The target was a putative adenylate kinase from Saccharolobus islandicus: MIIIVTGTPGVGKTVASKKLSEALNLNYLSLSQFVIENKLYTEYDELRQSYIIDEDKVKEELEKIISTSHLVIETIYPSLVSTADLVVVLRKNPFSLYNELKGRGWADIKVAENVEAEILGVISQEAREAFKDKVCEVDTTEMSTEQILNKILNKQCDGPIEWLVDTKVQRFLEELDKIISSYENDI

The starting binder was a 121-residue nanobody: QWQLVESGGGLVQAGGSLRLSCTASGRTFDRYYSGWYRQTAGNEREWVAFITPDGTTVYADSVKGRFTISRDNAKNTVYLQMNSLKPEDTAVYYCARKYYDRASLYRIRYWGQGTPVTVSS

Predicted complex (target, then binder):
Amino acid sequence: MIIIVTGTPGVGKTVASKKLSEALNLNYLSLSQFVIENKLYTEYDELRQSYIIDEDKVKEELEKIISTSHLVIETIYPSLVSTADLVVVLRKNPFSLYNELKGRGWADIKVAENVEAEILGVISQEAREAFKDKVCEVDTTEMSTEQILNKILNKQCDGPIEWLVDTKVQRFLEELDKIISSYENDI
Amino acid sequence: QWQLVESGGGLVQAGGSLRLSCTASGRTFDRYYSGWYRQTAGNEREWVAFITPDGTTVYADSVKGRFTISRDNAKNTVYLQMNSLKPEDTAVYYCARKYYDRASLYRIRYWGQGTPVTVSS
């Protein structure tokens, strides 16, 4: 049994993944930790303080584990996982997400890019393309870990979440785009 | 790598219509986010319209009900249908396409060269 728990950073993937693995008696795998431990990256981006992964090597090495294990896989890269029985996409209100990521002390561009990715539903669309009807989206905004876990276990999915229908979110997207664009001129 | 070419700009009287096209050449992808922006002299580019890979469309308040963004994946083309044009719509119109690089979650954005639109009163 393979369960993917995915979503942008700051939506609560780590706590939810660990609790879900405990509840279902499955092993827990953090894909980001797996990448670092196995050196499955090509370089480090100083501006974003992030590793640039080697997608082909990640797919290859991950397949060796998936074929022999029952896992909850925490990742921001759901399509790098070859198979899953359930794909949980955690979502969070973009304003709440922004505050969460700013509180981590991340560079402005990293915060802006990740909040924009949540607004645009980048990871949700990737997950739905790769896994179709196995996707369960859960809005984590103002929810406890226990509430999130209960929704996952009972398949109480919130359906496709479209932040862009909210005009306040549309204006926020414009603000984030200005931040990101200011770094494009410096590159 | 994409190269984007805008076309369809020109001179039109107030109340008229134009259809802008943004065609990608080179390597193409099925899933991309696309938008139209416009710029007047001495000002920043302002966002006009946006379309997601699943076809969700979003518009700036100044163009809602008058402009329509659409996509034809077979032609690798995104359109902006501009109706009921006003002199205030006079600008250089730019298309942009973006996708997120999974390796780093970067936004990679490509711009077109721009197509000028002039709306006479």
């Amino acid at each position: 049994m393979i369960i993917i728990v995915t979503g942008t950073p700051g939506v609560g993937k780590t706590v939810a993944s660990k609790k879900l693995s405990e509840a279902l008696n499955l092993n827990y795998l953090s894909l980001s930790q797996f990448v670092i431990e196995n050196k499955l990256y090509t370089e480090y981006d100083e501006l974003r303080q992030s590793y640039i992964i080697d997608e082909d090597k990640v797919k290859e090495e991950l397949e060796k584990i998936i074929s022999t294990s029952h896992l909850v896989i925490e990742t921001i890269y759901p399509s790098l996982v070859s198979t899953a029985d359930l794909v949980v996409v955690l979502r969070k209100n973009p304003f709440s997400l922004y505050n969460e990521l700013k509180g981590r002390g991340w560079a402005d561009i990293k915060v802006a890019e990740n909040v924009e990715a949540e607004i645009l539903g980048v990871i949700s669309q990737e997950a739905r393309e790769a896994f179709k009807d196995k996707v369960c989206e859960v809005d984590t905004t103002e929810m406890s870990t226990e509430q999130i876990l209960n929704k996952i276990l009972n398949k109480q999915c919130d359906g496709p979440i479209e932040w862009l229908v909210d005009t306040k979110v549309q204006r926020f997207l414009e603000e984030l785009d200005k931040i990101i664009s200011s770094y494009e001129n410096d590159i | 790598q994409w190269q984007l070419v805008e076309s369809g700009g020109g001179l039109v009287q107030a109340g008229g219509s134009l259809r802008l096209s943004c065609t990608a050449s080179g390597r193409t992808f099925d899933r991309y986010y696309s938008g139209w922006y416009r710029q007047t002299a001495g000002n920043e580019r302002e966002w006009v319209a946006f379309i997601t890979p699943d076809g969700t469309t979003v518009y700036a308040d100044s163009v809602k009900g008058r402009f329509t963004i659409s996509r034809d994946n077979a032609k690798n083309t995104v359109y902006l249908q501009m109706n009921s044009l006003k002199p205030e719509d006079t600008a250089v119109y730019y298309c942009a396409r973006k996708y997120y690089d999974r390796a780093s979650l970067y936004r990679i954005r490509y711009w077109g060269q721009g197509t000028p639109v002039t709306v006479s009163s």

Residues are numbered sequentially along each chain, not by an antibody scheme. All structures and binding outcomes described here were computed, and none was measured.

The site centred on a hydrophobic patch at target Leu120 and Val122, bordered by Gln125 and acidic residues including Glu116, Glu129 and Asp177. The binder covered the patch with Tyr33, Phe50 and Tyr100, and met the acids with Arg31 in CDR1 and Lys98, Arg107 and Arg109 in CDR3. Each trial modified the best design so far, termed the parent.

The first trial was Tyr33Gln/Tyr106Glu. Tyr33 in CDR1 had covered target Leu120 and Val122 and hydrogen-bonded to Gln125, while Tyr106 in CDR3 lay against target Arg48. The binder's predicted hold loosened, and the parent was kept. The variant could not be placed reliably, so its contacts offered no explanation.

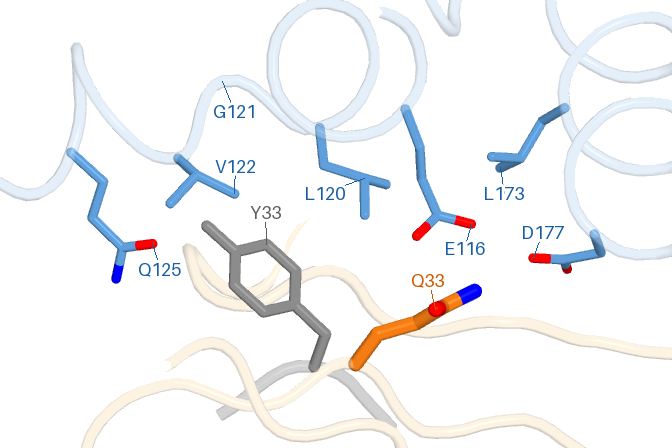
Tyr33Gln near target Leu120, Val122 and Gln125, with the old side chain gray, the new one orange and target residues blue. Only one of the repeated predictions is pictured each time, with dashes for its possible hydrogen bonds; the text follows the consensus of the predictions, so the two can differ.

Ala103Ser altered a CDR3 residue that rested on target Ile53 and made backbone hydrogen bonds to Ile53 and Glu55. Computationally, this binder compared favorably with the parent and replaced it. The serine only grazed target Ile52, Ile53 and Glu55, leaving the gain unexplained.

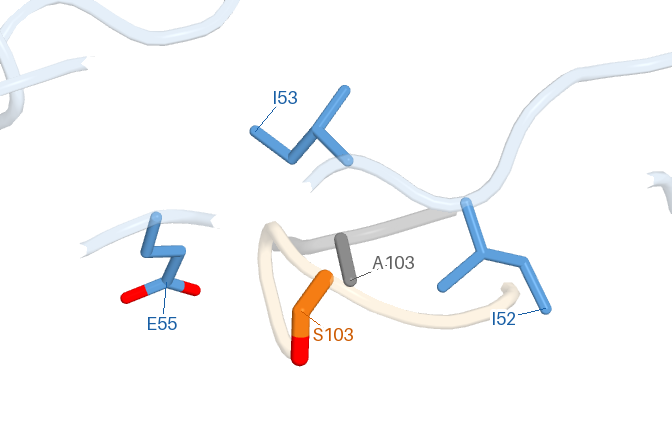
Ala103Ser beside target Ile52, Ile53 and Glu55.

Val58Asn was evaluated next, in CDR2, where valine contacted target Leu164 and Gln170. This binder was predicted to bind far more weakly and was discarded. No dependable pose emerged, although a polar amide plausibly suited the leucine surface poorly.

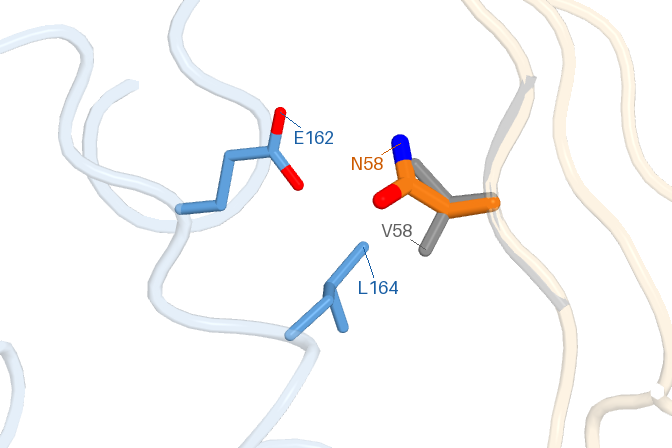
Val58Asn near target Glu162 and Leu164, with the old binder laid onto the new pose.

Tyr106Arg replaced a tyrosine that now only brushed target Glu113. In the modelled complex the swap greatly enhanced affinity, and it was carried forward. Arg106 lay against target Arg48 despite their like charges, while binder Leu105 gained contact with target Asn114, and binder Arg107 hydrogen-bonded to target Glu113 and Ser181. The benefit may have come from better seating of CDR3 on a broadly acidic surface.

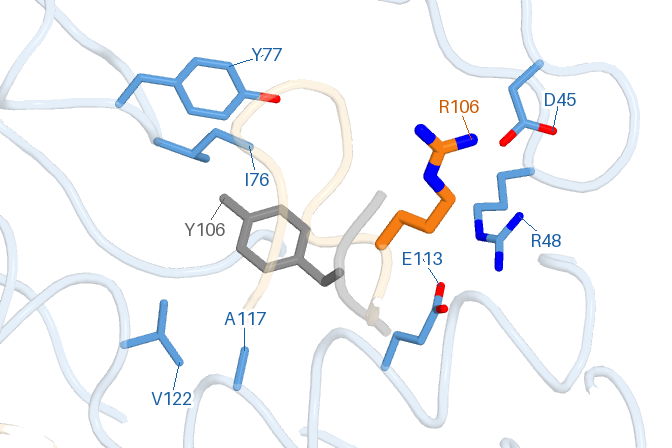
Tyr106Arg near target Asp45, Arg48 and Glu113.

Tyr33Thr removed the tyrosine spanning target Leu120, Val122 and Gln125. The resulting binder was predicted to perform like the parent, which was retained. Threonine still touched Leu120, and binder Pro53 moved against Gln125, perhaps offsetting the loss of the ring.

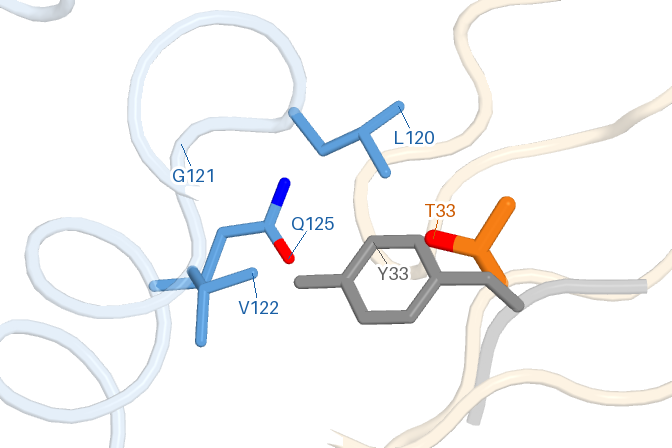
Tyr33Thr beside target Leu120, Val122 and Gln125.

Arg31Asn/Pro53Ser changed an arginine salt-bridged to target Glu126 and Glu129 and a CDR2 proline at the edge of target Gln125. The computed hold weakened, and neither swap was kept. Ser53 hydrogen-bonded to Gln125, but the salt bridges were gone, as were the contacts of binder Tyr33 and Phe50 with target Val122 and Leu120, respectively. Either swap could have been responsible.

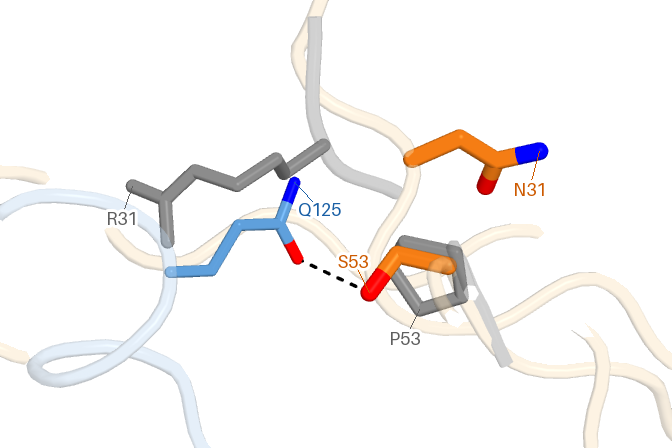
Arg31Asn/Pro53Ser near target Gln125, with the old binder laid onto the new pose.

Tyr33Val/Arg106Gln altered the tyrosine on the hydrophobic patch and the arginine beside target Arg48. Computed binding compared unfavorably with the parent, which stood. Val33 scarcely reached target Leu120, while Gln106 still met Arg48. Reduced cover of the patch and lost positive charge were both possible causes.

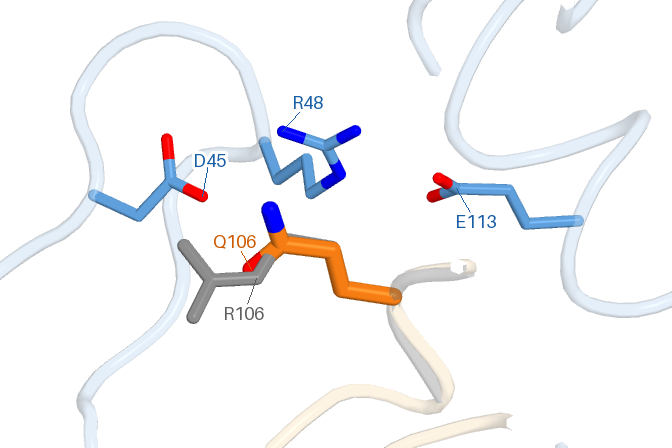
Arg106Gln near target Asp45, Arg48 and Glu113.

Tyr100Phe/Ser104Thr was then evaluated in CDR3. Tyr100 had hydrogen-bonded to target Glu116 and covered Leu120 and Val122, whereas Ser104 only skimmed target Ser50 and its surroundings. This binder was predicted to bind slightly more strongly and became the parent. Phe100 kept the ring contacts and added target Ala117, and Thr104 settled against Ser50. The tyrosine hydroxyl appeared dispensable, though neither swap could be credited alone.

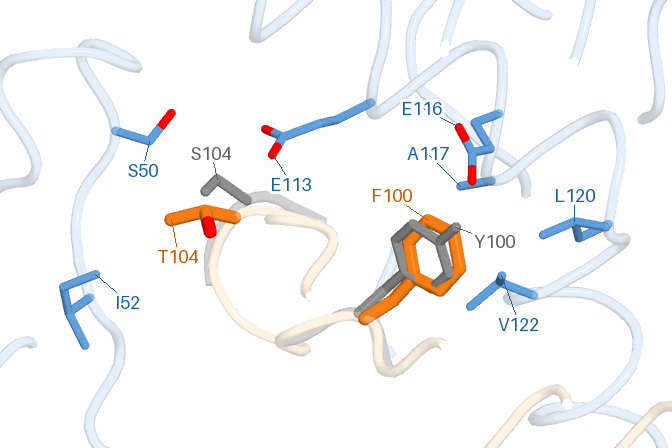
Tyr100Phe/Ser104Thr among target Ser50, Glu116, Ala117 and Leu120.

Val58Ala shortened the side chain resting on target Leu164. The swap was modelled as affinity-neutral and was not adopted. Alanine preserved the contact, which, set beside the asparagine result, suggested that nonpolar character mattered more here than bulk.

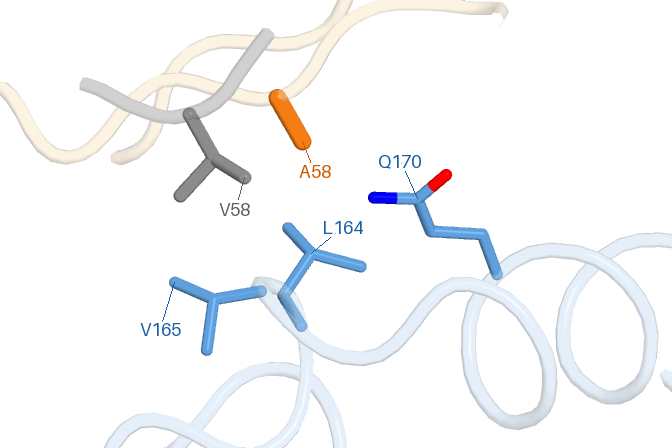
Val58Ala beside target Leu164 and Gln170.

Arg102Leu replaced a CDR3 arginine salt-bridged to target Glu55. In the predictions this binder matched the parent, which remained in place. Leucine lay against target Tyr77 and Glu126, apparently trading the charge pair for packing of similar worth.

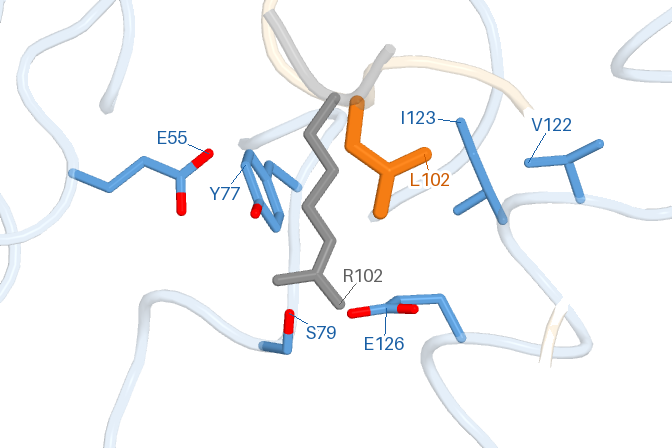
Arg102Leu near target Glu55, Tyr77 and Glu126.

Ser103Val/Arg109Tyr also fell in CDR3. Ser103 now touched target Ile52 and hydrogen-bonded to Ile53 and Tyr77, while Arg109 formed salt bridges with target Asp177 and Asp186. The predicted hold loosened sharply, and the pair was dropped. Val103 contacted Ile52 and Ile53 but lacked the hydrogen bond to the latter's backbone, and Tyr109 hydrogen-bonded to target Glu116 and Asp177. The lost charge pairing, the lost serine bond or both were probably costly.

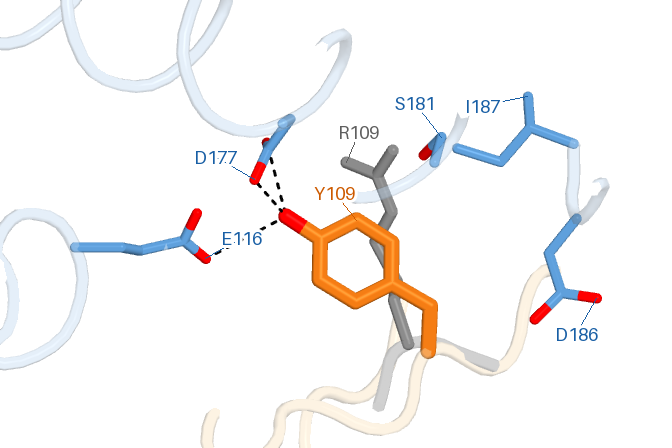
Arg109Tyr near target Glu116, Asp177, Asp186 and Ile187.

Arg102Val again removed the partner of target Glu55. Computationally, this binder compared unfavorably with the parent and was set aside. Valine reached target Tyr77 but, unlike leucine, not Glu126, so it was perhaps too short to compensate for the salt bridge.

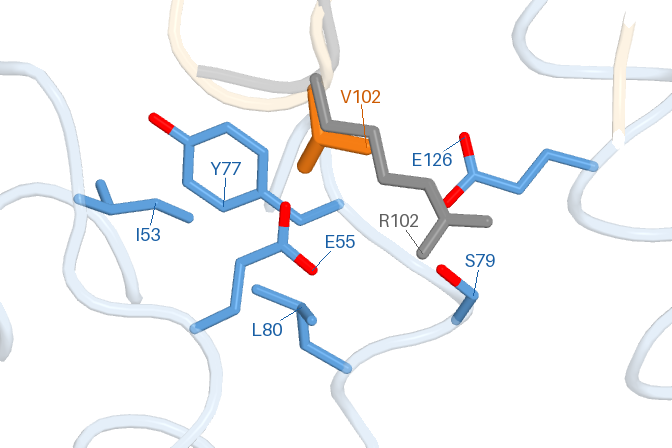
Arg102Val near target Glu55, Tyr77 and Glu126.

The next trial evaluated Thr56Gly/Lys98Trp/Leu105Tyr. Thr56 in CDR2 had grazed target Glu162, Lys98 had paired with target Glu116 and Asp177, and Leu105 had rested on target Ala117. Predicted binding was far weaker, and the parent was kept. The pose shifted, with Gly56 making no lasting contact, Trp98 hardly reaching target Leu120, and Tyr105 meeting target Tyr77, Ile123 and Glu126. The larger rings may have displaced CDR3, but the swaps' effects could not be separated.

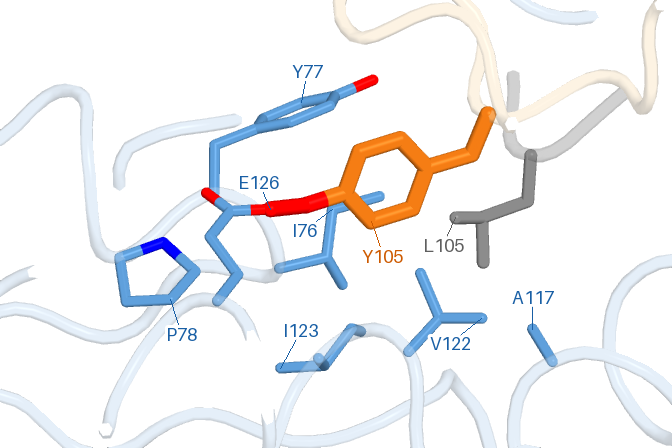
Leu105Tyr among target Tyr77, Ala117, Ile123 and Glu126.

Lys98Gln changed only the lysine bridging target Glu116 and Asp177. The swap was neutral for computed affinity and was not retained. Glutamine hydrogen-bonded to Glu116, and binder Tyr37 to Asp177, suggesting that polar contacts could stand in for this charge.

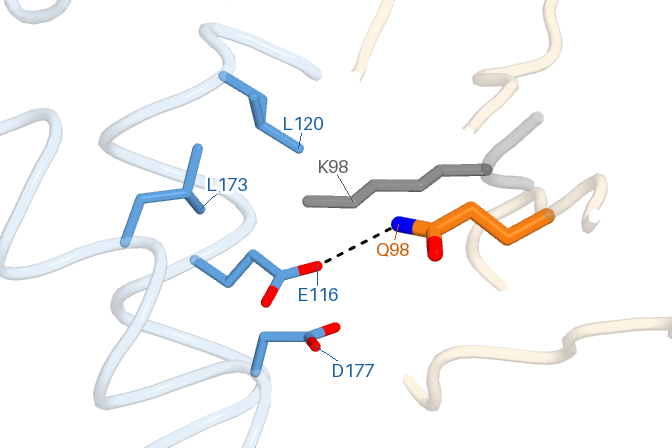
Lys98Gln near target Glu116 and Asp177.

Asp54Ser altered a CDR2 residue hydrogen-bonded to target Gln125. This binder was expected to perform like the parent and did not replace it. Serine made only glancing contact, but binder Pro53 closed on Gln125 and binder Tyr33 bonded to the backbone of target Leu120, possibly compensating.

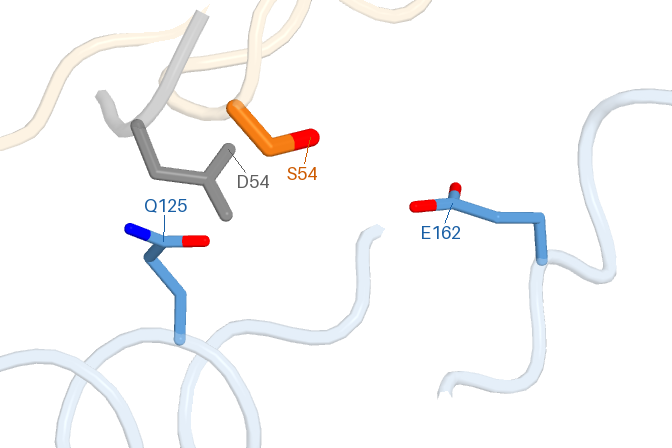
Asp54Ser near target Gln125 and Glu162.

Phe100Tyr/Ser103Ala restored starting residues where phenylalanine covered the hydrophobic patch and serine bonded to target Ile53 and Tyr77. The modelled hold loosened, and the parent stood. Tyr100 regained its bond to target Glu116 but lost Ala117, while Ala103 touched Ile53 without the serine's hydrogen bonds. This agreed with the earlier preference for serine, without isolating the effect of position 100.

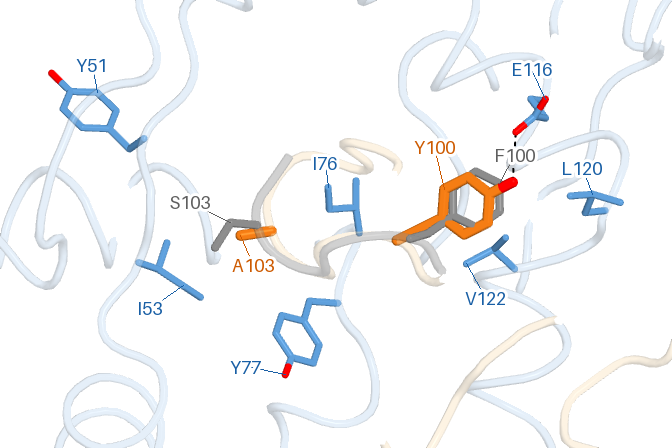
Phe100Tyr/Ser103Ala near target Ile53, Tyr77, Glu116 and Leu120.

Ser34Met/Thr56Ser/Val58Ala combined a CDR1 position that had no stable contact with CDR2 positions beside target Glu162 and Leu164. Computed binding was comparable to that of the parent, which was kept. Met34 stayed clear of the target, Ser56 remained peripheral and Ala58 met target Leu164 and Gln170, consistent with little having changed.

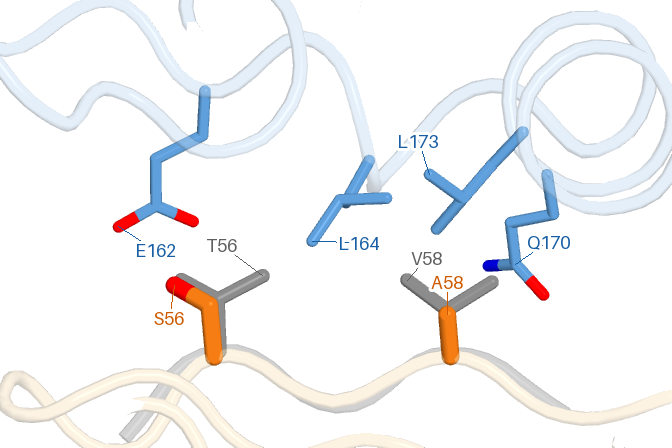
Thr56Ser/Val58Ala near target Glu162, Leu164 and Gln170, with the old binder laid onto the new pose.

Val58Ala/Arg102Leu/Ile108Arg was evaluated at positions that contacted target Leu164, Glu55 and Ile187, respectively. This binder was predicted to bind more strongly and became the parent. Ala58 kept Leu164, Leu102 lay against target Tyr77 and Glu126, and Arg108 in CDR3 had no persistent partner. The first two swaps had each been neutral alone, pointing to Arg108 or to the combination. Longer-range attraction to the acidic surface was conceivable, but direct contacts did not explain the gain.

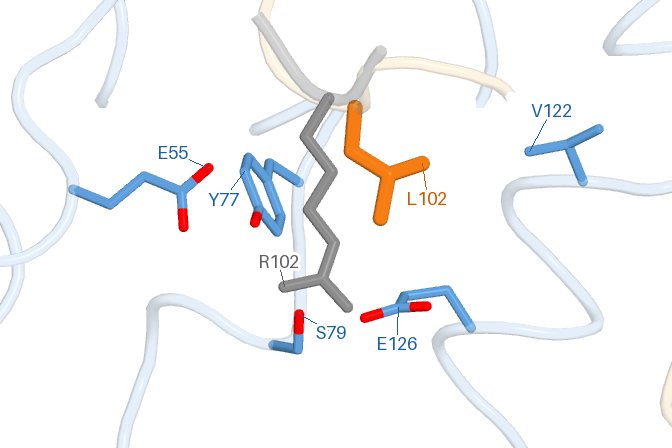
Arg102Leu beside target Glu55, Tyr77 and Glu126.

That design, Val58Ala/Tyr100Phe/Arg102Leu/Ala103Ser/Ser104Thr/Tyr106Arg/Ile108Arg, was the best overall, with a confidently modelled interface and far better predicted binding than the start. Its sequence was: QWQLVESGGGLVQAGGSLRLSCTASGRTFDRYYSGWYRQTAGNEREWVAFITPDGTTAYADSVKGRFTISRDNAKNTVYLQMNSLKPEDTAVYYCARKYFDLSTLRRRRYWGQGTPVTVSS

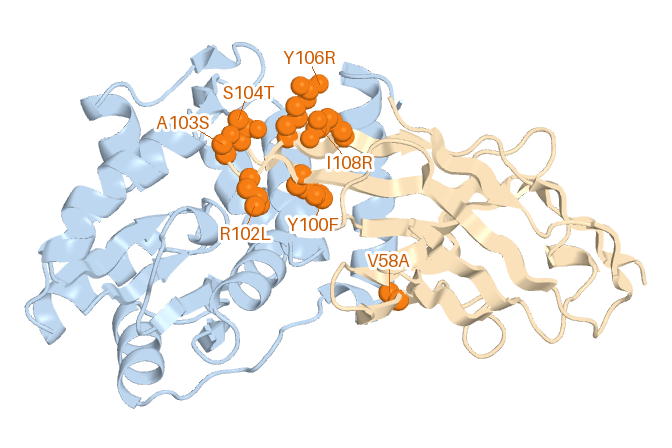
The final complex, with the target pale blue, the binder pale orange and side chains that differ from the start as orange spheres.

Overall, the predictions favored a binder with a hydrophobic centre and a basic rim. Phe100 and Leu105 covered the target surface from Ala117 to Ile123, while Arg107 and Arg109 engaged the acidic cluster of target Glu116, Asp177 and Asp186. The clearest individual preferences were arginine at binder position 106 and serine at 103. Position 58 suited a small nonpolar residue, 102 either arginine or leucine, and 98 either lysine or glutamine, while 33 tolerated threonine and 54 serine. The predictions argued against asparagine at 58 and valine at 102. Less certainly, because those swaps came in combination, they also disfavored removing the arginines at 31 and 109 or placing bulky aromatics at 98 and 105.